Reshaping a minibinder against a PadR-family transcription regulator

The starting design was a 70-residue helical minibinder that laid its second and third helices against a largely helical face of a PadR N-terminal domain-containing protein.

Target: MKASSASALEFSLLGLLRHQAQSGYDLRRTFATTPMRHFSDSPGSIYPALRRMKARRWLNASGANGNARKRQEFAVTSAGKRALVQWLRQSVTREDVIWRLDQIMLRFAFLDGNVDRSVTHRFLDQFELELAAYLRELREHDKAFGPELRSSTGYLAFKSGIESYQTHLLWARQTRKQFQEAIP

Starting design: SERRSERRRELRELLDEFLEVLPRVNVGSPNFQVAFGIFAAVLVALEHGATEEELEALRRFLEDLLRDLR

This is the structural model for those sequences.
Amino acid sequence: MKASSASALEFSLLGLLRHQAQSGYDLRRTFATTPMRHFSDSPGSIYPALRRMKARRWLNASGANGNARKRQEFAVTSAGKRALVQWLRQSVTREDVIWRLDQIMLRFAFLDGNVDRSVTHRFLDQFELELAAYLRELREHDKAFGPELRSSTGYLAFKSGIESYQTHLLWARQTRKQFQEAIP
Amino acid sequence: SERRSERRRELRELLDEFLEVLPRVNVGSPNFQVAFGIFAAVLVALEHGATEEELEALRRFLEDLLRDLR
């Protein structure tokens, strides 16, 4: 495990802080009370992540004169903004679709206000392409199963995964079309 | 047959490896459903005398999934 690698939690925090400084308390509350919880390892991981991000100079901390009990607020630096934008501009890969689909949706949610609309176009094009490719692979594997296995509950659970990927692919196609129609 | 027995042994070894990495898979991901569903189907195949062709197909699919996890 590389200590210098940024995590999904750290990029989530950059996204939440990009336009408004917030306290560690506010950030912990957001992760405790919303679906953002998905991107933390535990409720106790928020402050250690903020400390690592401050050490990387991605964040500045401000507050009353070193009193840790007063509400310390964190704001994104120029370096933090560049790190966020670089992460948002990354291509969408096969591995993202297979194992990091949740992070892909997180990135998509943070695109507006941070990157040019051409980045969003490429994101959606790549997302659709990789979803369609993986779904084709899954359907090819599906063809190899005989009738006996197709009635098992394990196989039916596998099919629910295929159906979920189909739903994401349909969403990506609709979203790409709607996004294109909204751009002058 | 001896070939069928070898394929069952290979598949069992892949299952053991898969169980060691399965905890890393995000349970909310659609690919968790794919991976866990296939794992369960392989258990059925190993217990109920799947054909040699079916065992090979399952072996290849499980290897593809493991490659993506490694």

Binder V34, I38 and F61 gathered around target F158, with target L138 and F145 alongside. At one end of the interface, binder V25, N31, D68 and L69 surrounded target W99, and at the other, binder V44 and A45 met target L149. All structures and outcomes here are predictions, with no measurements behind them. Each variant carried swaps in the binder and was compared with the parent sequence, the best design up to that point.

Put simply, V34F+E54H made the binder stick less tightly in the prediction. Binder V34 had nestled against target L138, F158 and G161, while binder E54 only grazed target G146. Phenylalanine may have been too bulky at 34, but the variant had no reliable docked structure to check.

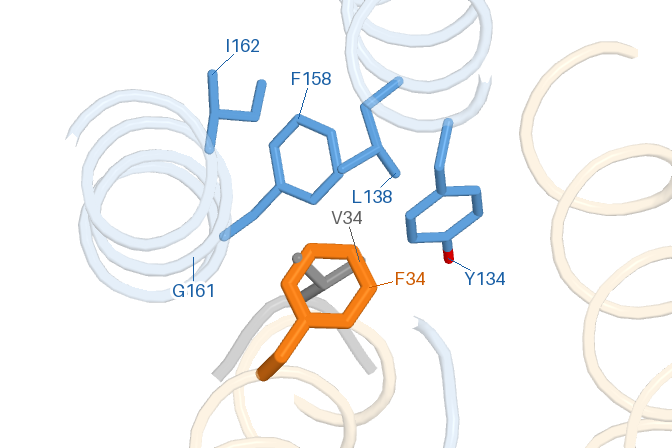
V34F near target L138, F158 and G161, with the old side chain gray, the new one orange and target residues blue. Dashes in these pictures mark polar contacts in a single prediction; a bond that most other predictions lack is treated as absent in the text.

Compared with the parent sequence, the binder carrying V34F+F61M showed a predicted loss of affinity. Both original side chains had touched target L138 and F158, so the swaps disturbed one greasy cluster from two sides. The binder's placement was again uncertain.

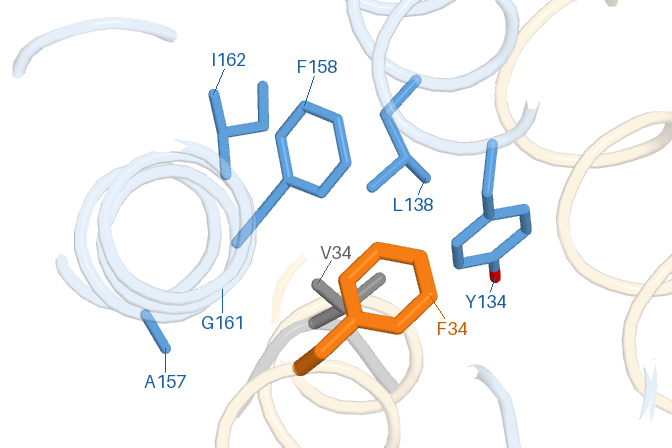
V34F with target L138, A157, F158 and G161.

For S29A+V34T, computed binding was lower. Binder S29 had only brushed target I98 and Y165. Threonine matches valine's shape but brings a hydroxyl into nonpolar surroundings. No dependable model emerged, and position 34 never changed alone, so its apparent preference for a small hydrocarbon is an inference.

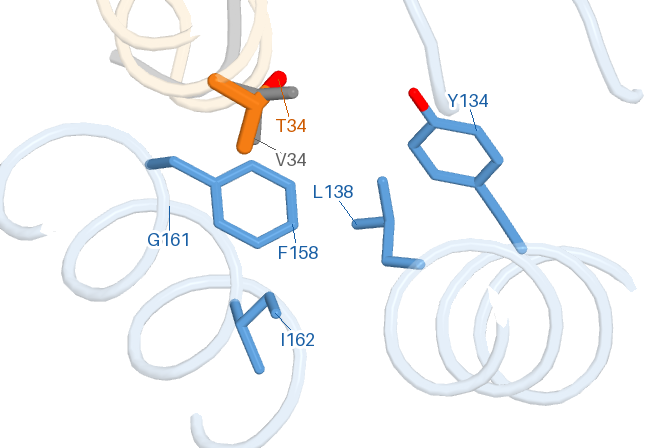
V34T among target L138, F158, G161 and I162.

Modeling suggested that, upon S29Y+F61H, the binder lost affinity. A large ring replaced the lightly engaged binder S29, and a more polar ring replaced binder F61, which had rested against target L138, H141, F145 and F158. Without a trustworthy structure, neither swap could be singled out.

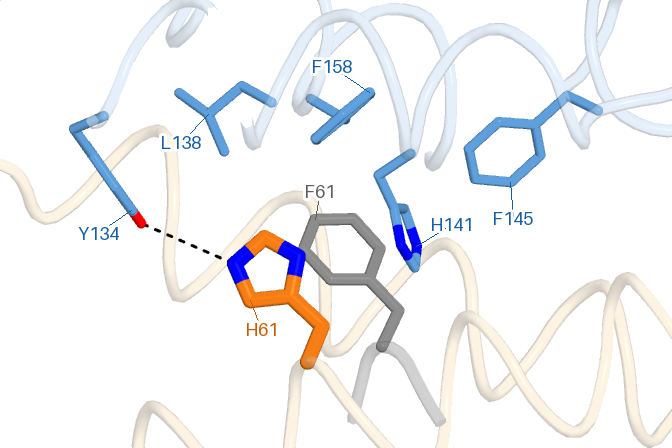
F61H beside target L138, H141, F145 and F158.

The binder bearing P30A+D68S was predicted to engage the target less tightly than the parent sequence. Binder P30 had fitted against target L101, S164 and Y165, and binder D68 had formed a salt bridge with target R94. The swaps removed a ring and a charge, and the docking became uncertain.

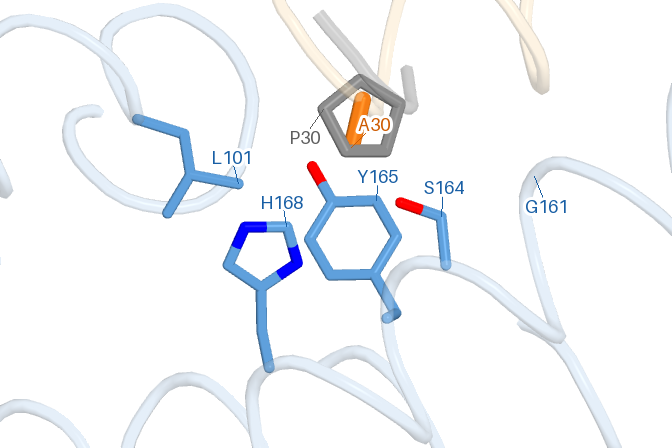
P30A near target L101, S164 and Y165.

F61S+D64E left the binder sticking about as before in the model. Binder S61 kept only target H141 from the ring's former partners, and binder E64 leaned on that histidine where D64 had hydrogen-bonded to it. New contacts from binder A41 to target F145, and binder A57 and L58 to target A144, may have compensated. The parent sequence was kept.

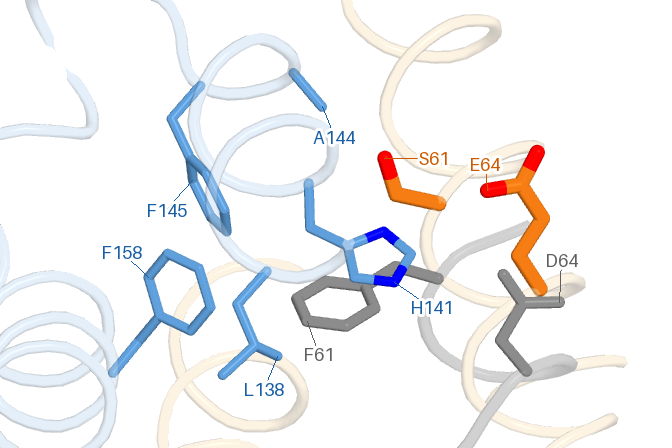
F61S+D64E with target L138, H141, A144, F145 and F158.

Relative to the parent sequence, N26P+L58G showed a large predicted gain in affinity. Binder P26 gave up the asparagine's hydrogen bonds to target H38 and D102 and only skimmed target W99, while binder G58 lost most of the leucine's contact with target F145. These losses do not explain the gain. Removing bulk may have let the helices settle differently, since binder A41, E54 and A57 now reached target G154, E148 and A144, respectively. Both swaps were carried forward.

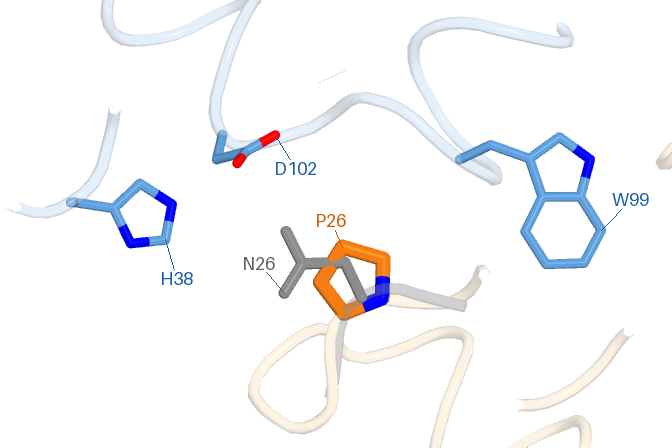
N26P near target H38, W99 and D102.

For I38F, predicted binding was far lower. Binder I38 had sat against target F145 and F158, and its replacement yielded no credible docked structure. With only this swap made, the likely lesson was that a branched aliphatic side chain suited these target rings better than another rigid ring.

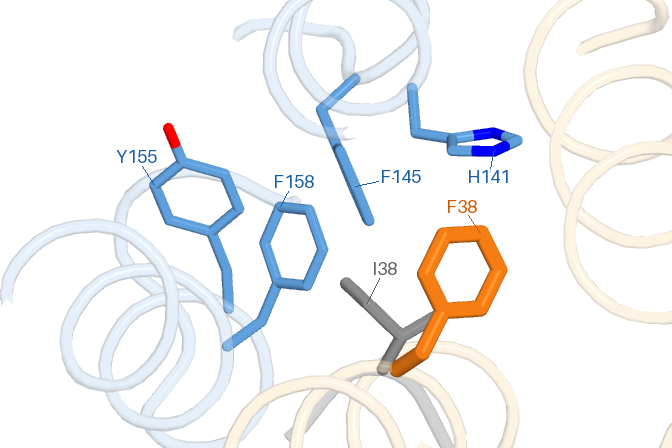
I38F beside target F145, Y155 and F158.

Modeling suggested that, upon H48R+D68R, the binder gained affinity. Binder H48 had made no lasting contact, whereas R48 hydrogen-bonded to target S151, including its backbone. Binder D68 had paired with target R94 while lying near the like-charged target E95. Binder R68 accepted a like charge near target R94, but formed a salt bridge with target E137 and lay along target I98 and W99. Arginine's reach plausibly helped at either site, and both swaps joined the parent sequence.

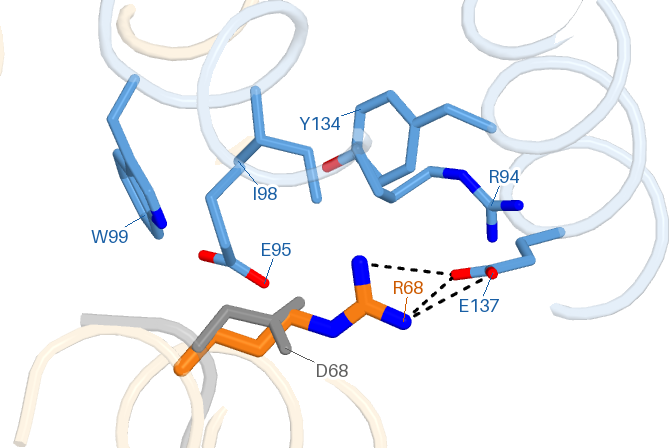
D68R among target R94, E95, I98, W99 and E137.

The binder bearing Q33H+A41V was expected to engage the target far less tightly than the parent sequence. Binder Q33 had hydrogen-bonded to target S160 and the backbone of target G161, which H33 merely grazed. Binder V41 added target F145 and Y155 to the alanine's contact with target G154, but binder E54 and A57 came away from target E148 and A144. Lost hydrogen bonds, a wedging valine or both could have been responsible.

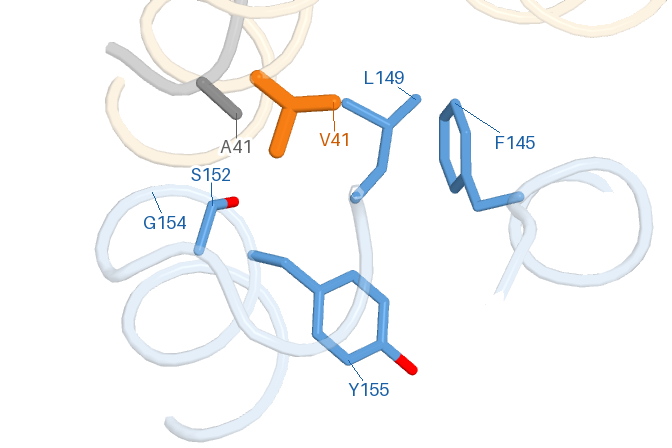
A41V near target F145, G154 and Y155.

Put simply, E54R+L69F left the predicted grip about unchanged. Binder R54 turned a like-charge encounter with target E148 into a salt bridge, and binder F69 touched target W99 as leucine had. Salt bridges at an interface's edge often earn little because water competes for the charges, which may have applied here. Neither swap was kept.

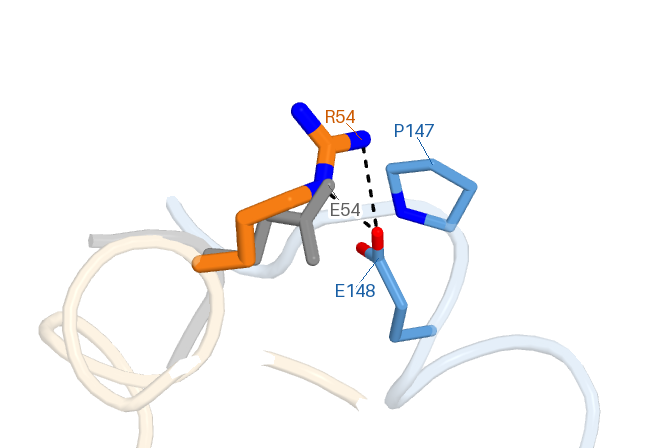
E54R beside target P147 and E148.

Compared with the parent sequence, the binder carrying N31A showed a computed gain in affinity. Binder N31 had touched target I98, Y134 and Y165 and hydrogen-bonded to Y134. Binder A31 instead met target W99 and bonded through its backbone to target Y165, while binder R68 added a salt bridge to target E95. Alanine favors helices and spares the cost of burying an amide, either of which might explain the gain. This variant became the parent sequence.

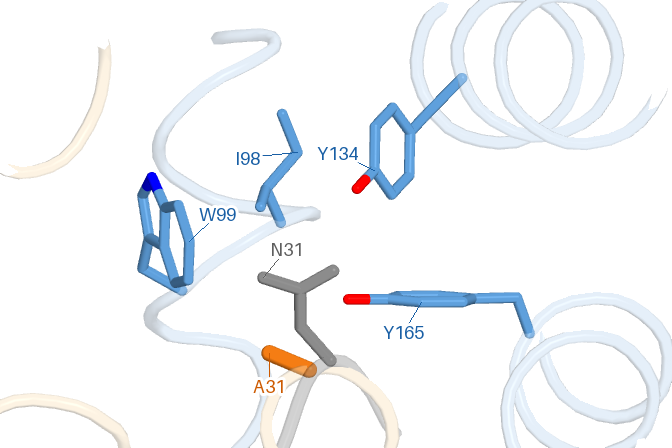
N31A among target I98, W99, Y134 and Y165.

For V25L+F61S, modeled binding was lower. Binder L25 touched target W99 just as valine had. Binder S61 hydrogen-bonded to target H141 and still reached target F145, but lost target L138 and F158. Since F61S had been tolerated alongside D64E, the cost could have come from V25L or from the changed surroundings, with glycine now at binder position 58.

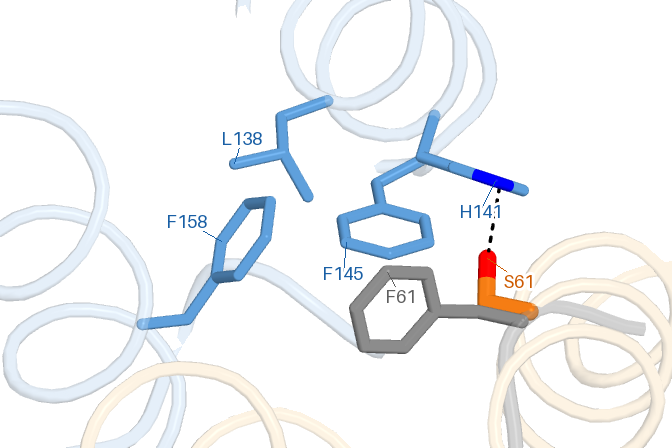
F61S with target L138, H141, F145 and F158.

Modeling suggested that, upon D64E, the binder roughly retained its affinity. The longer side chain lost the hydrogen bond to target H141 and found no stable partner, and binder R68 let go of target E95. Neither interaction seemed essential, and the parent sequence stood.

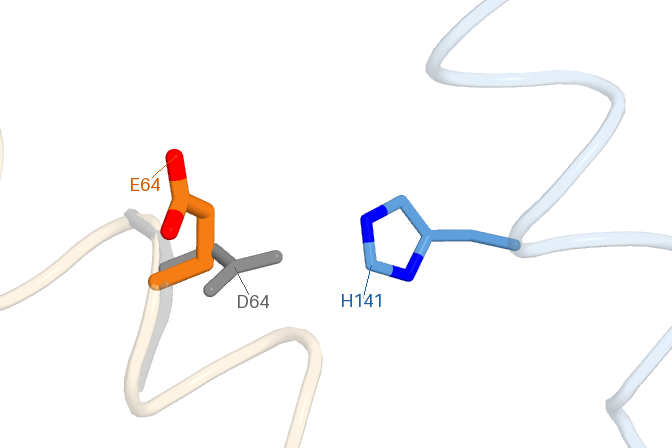
D64E next to target H141.

The binder bearing V25L+I38F was predicted to engage the target far less tightly than the parent sequence. Binder L25 still met target W99, and binder F38 still met target F145 and F158. Farther along, however, binder V42 left target L149, binder A45 left target E148 and binder R48 lost its bond to the backbone of target S151. The ring may have displaced the helix, consistent with the result for I38F alone, although V25L could have contributed.

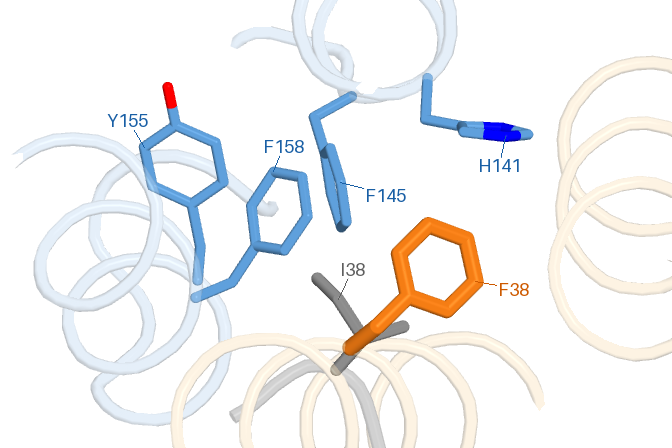
I38F among target H141, F145, Y155 and F158.

The best design overall carried N26P+N31A+H48R+L58G+D68R. Its predicted binding was far better than the starting design's, and its interface was modeled with confidence.

Final design: SERRSERRRELRELLDEFLEVLPRVPVGSPAFQVAFGIFAAVLVALERGATEEELEAGRRFLEDLLRRLR

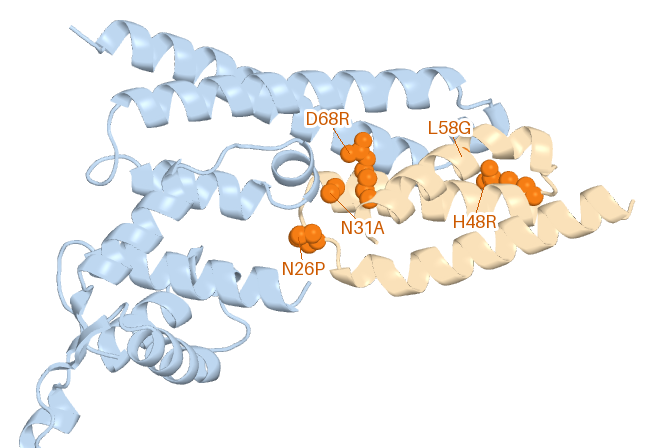
The whole final complex, with the target pale blue, the binder pale orange and side chains that differ from the start as orange spheres.

For this target, the predictions favor a closely fitted nonpolar center, with binder V34 and I38 against the patch formed by target L138, F145 and F158. Binder F61 covered that patch too, though it was not always indispensable. Around target W99 and Y165, the favored arrangement had alanine at binder position 31, flanked by the retained V25, P30 and L69. Binder Q33 supplied a hydrogen bond to the backbone of target G161, and the small binder A41 lay against target G154.

Toward the edges, the predictions favor long, positive side chains, with binder R48 reaching target S151 and binder R68 reaching target E95 and E137. Those arginines were tested only together, as were the favored binder P26 and G58. The clearest thing to avoid is phenylalanine at binder position 38. Paired swaps also argue, less firmly, against bulk or polarity at 34 and against Q33H+A41V. An added salt bridge or hydrogen bond did not by itself ensure better predicted binding, and some of the gains came with smaller side chains.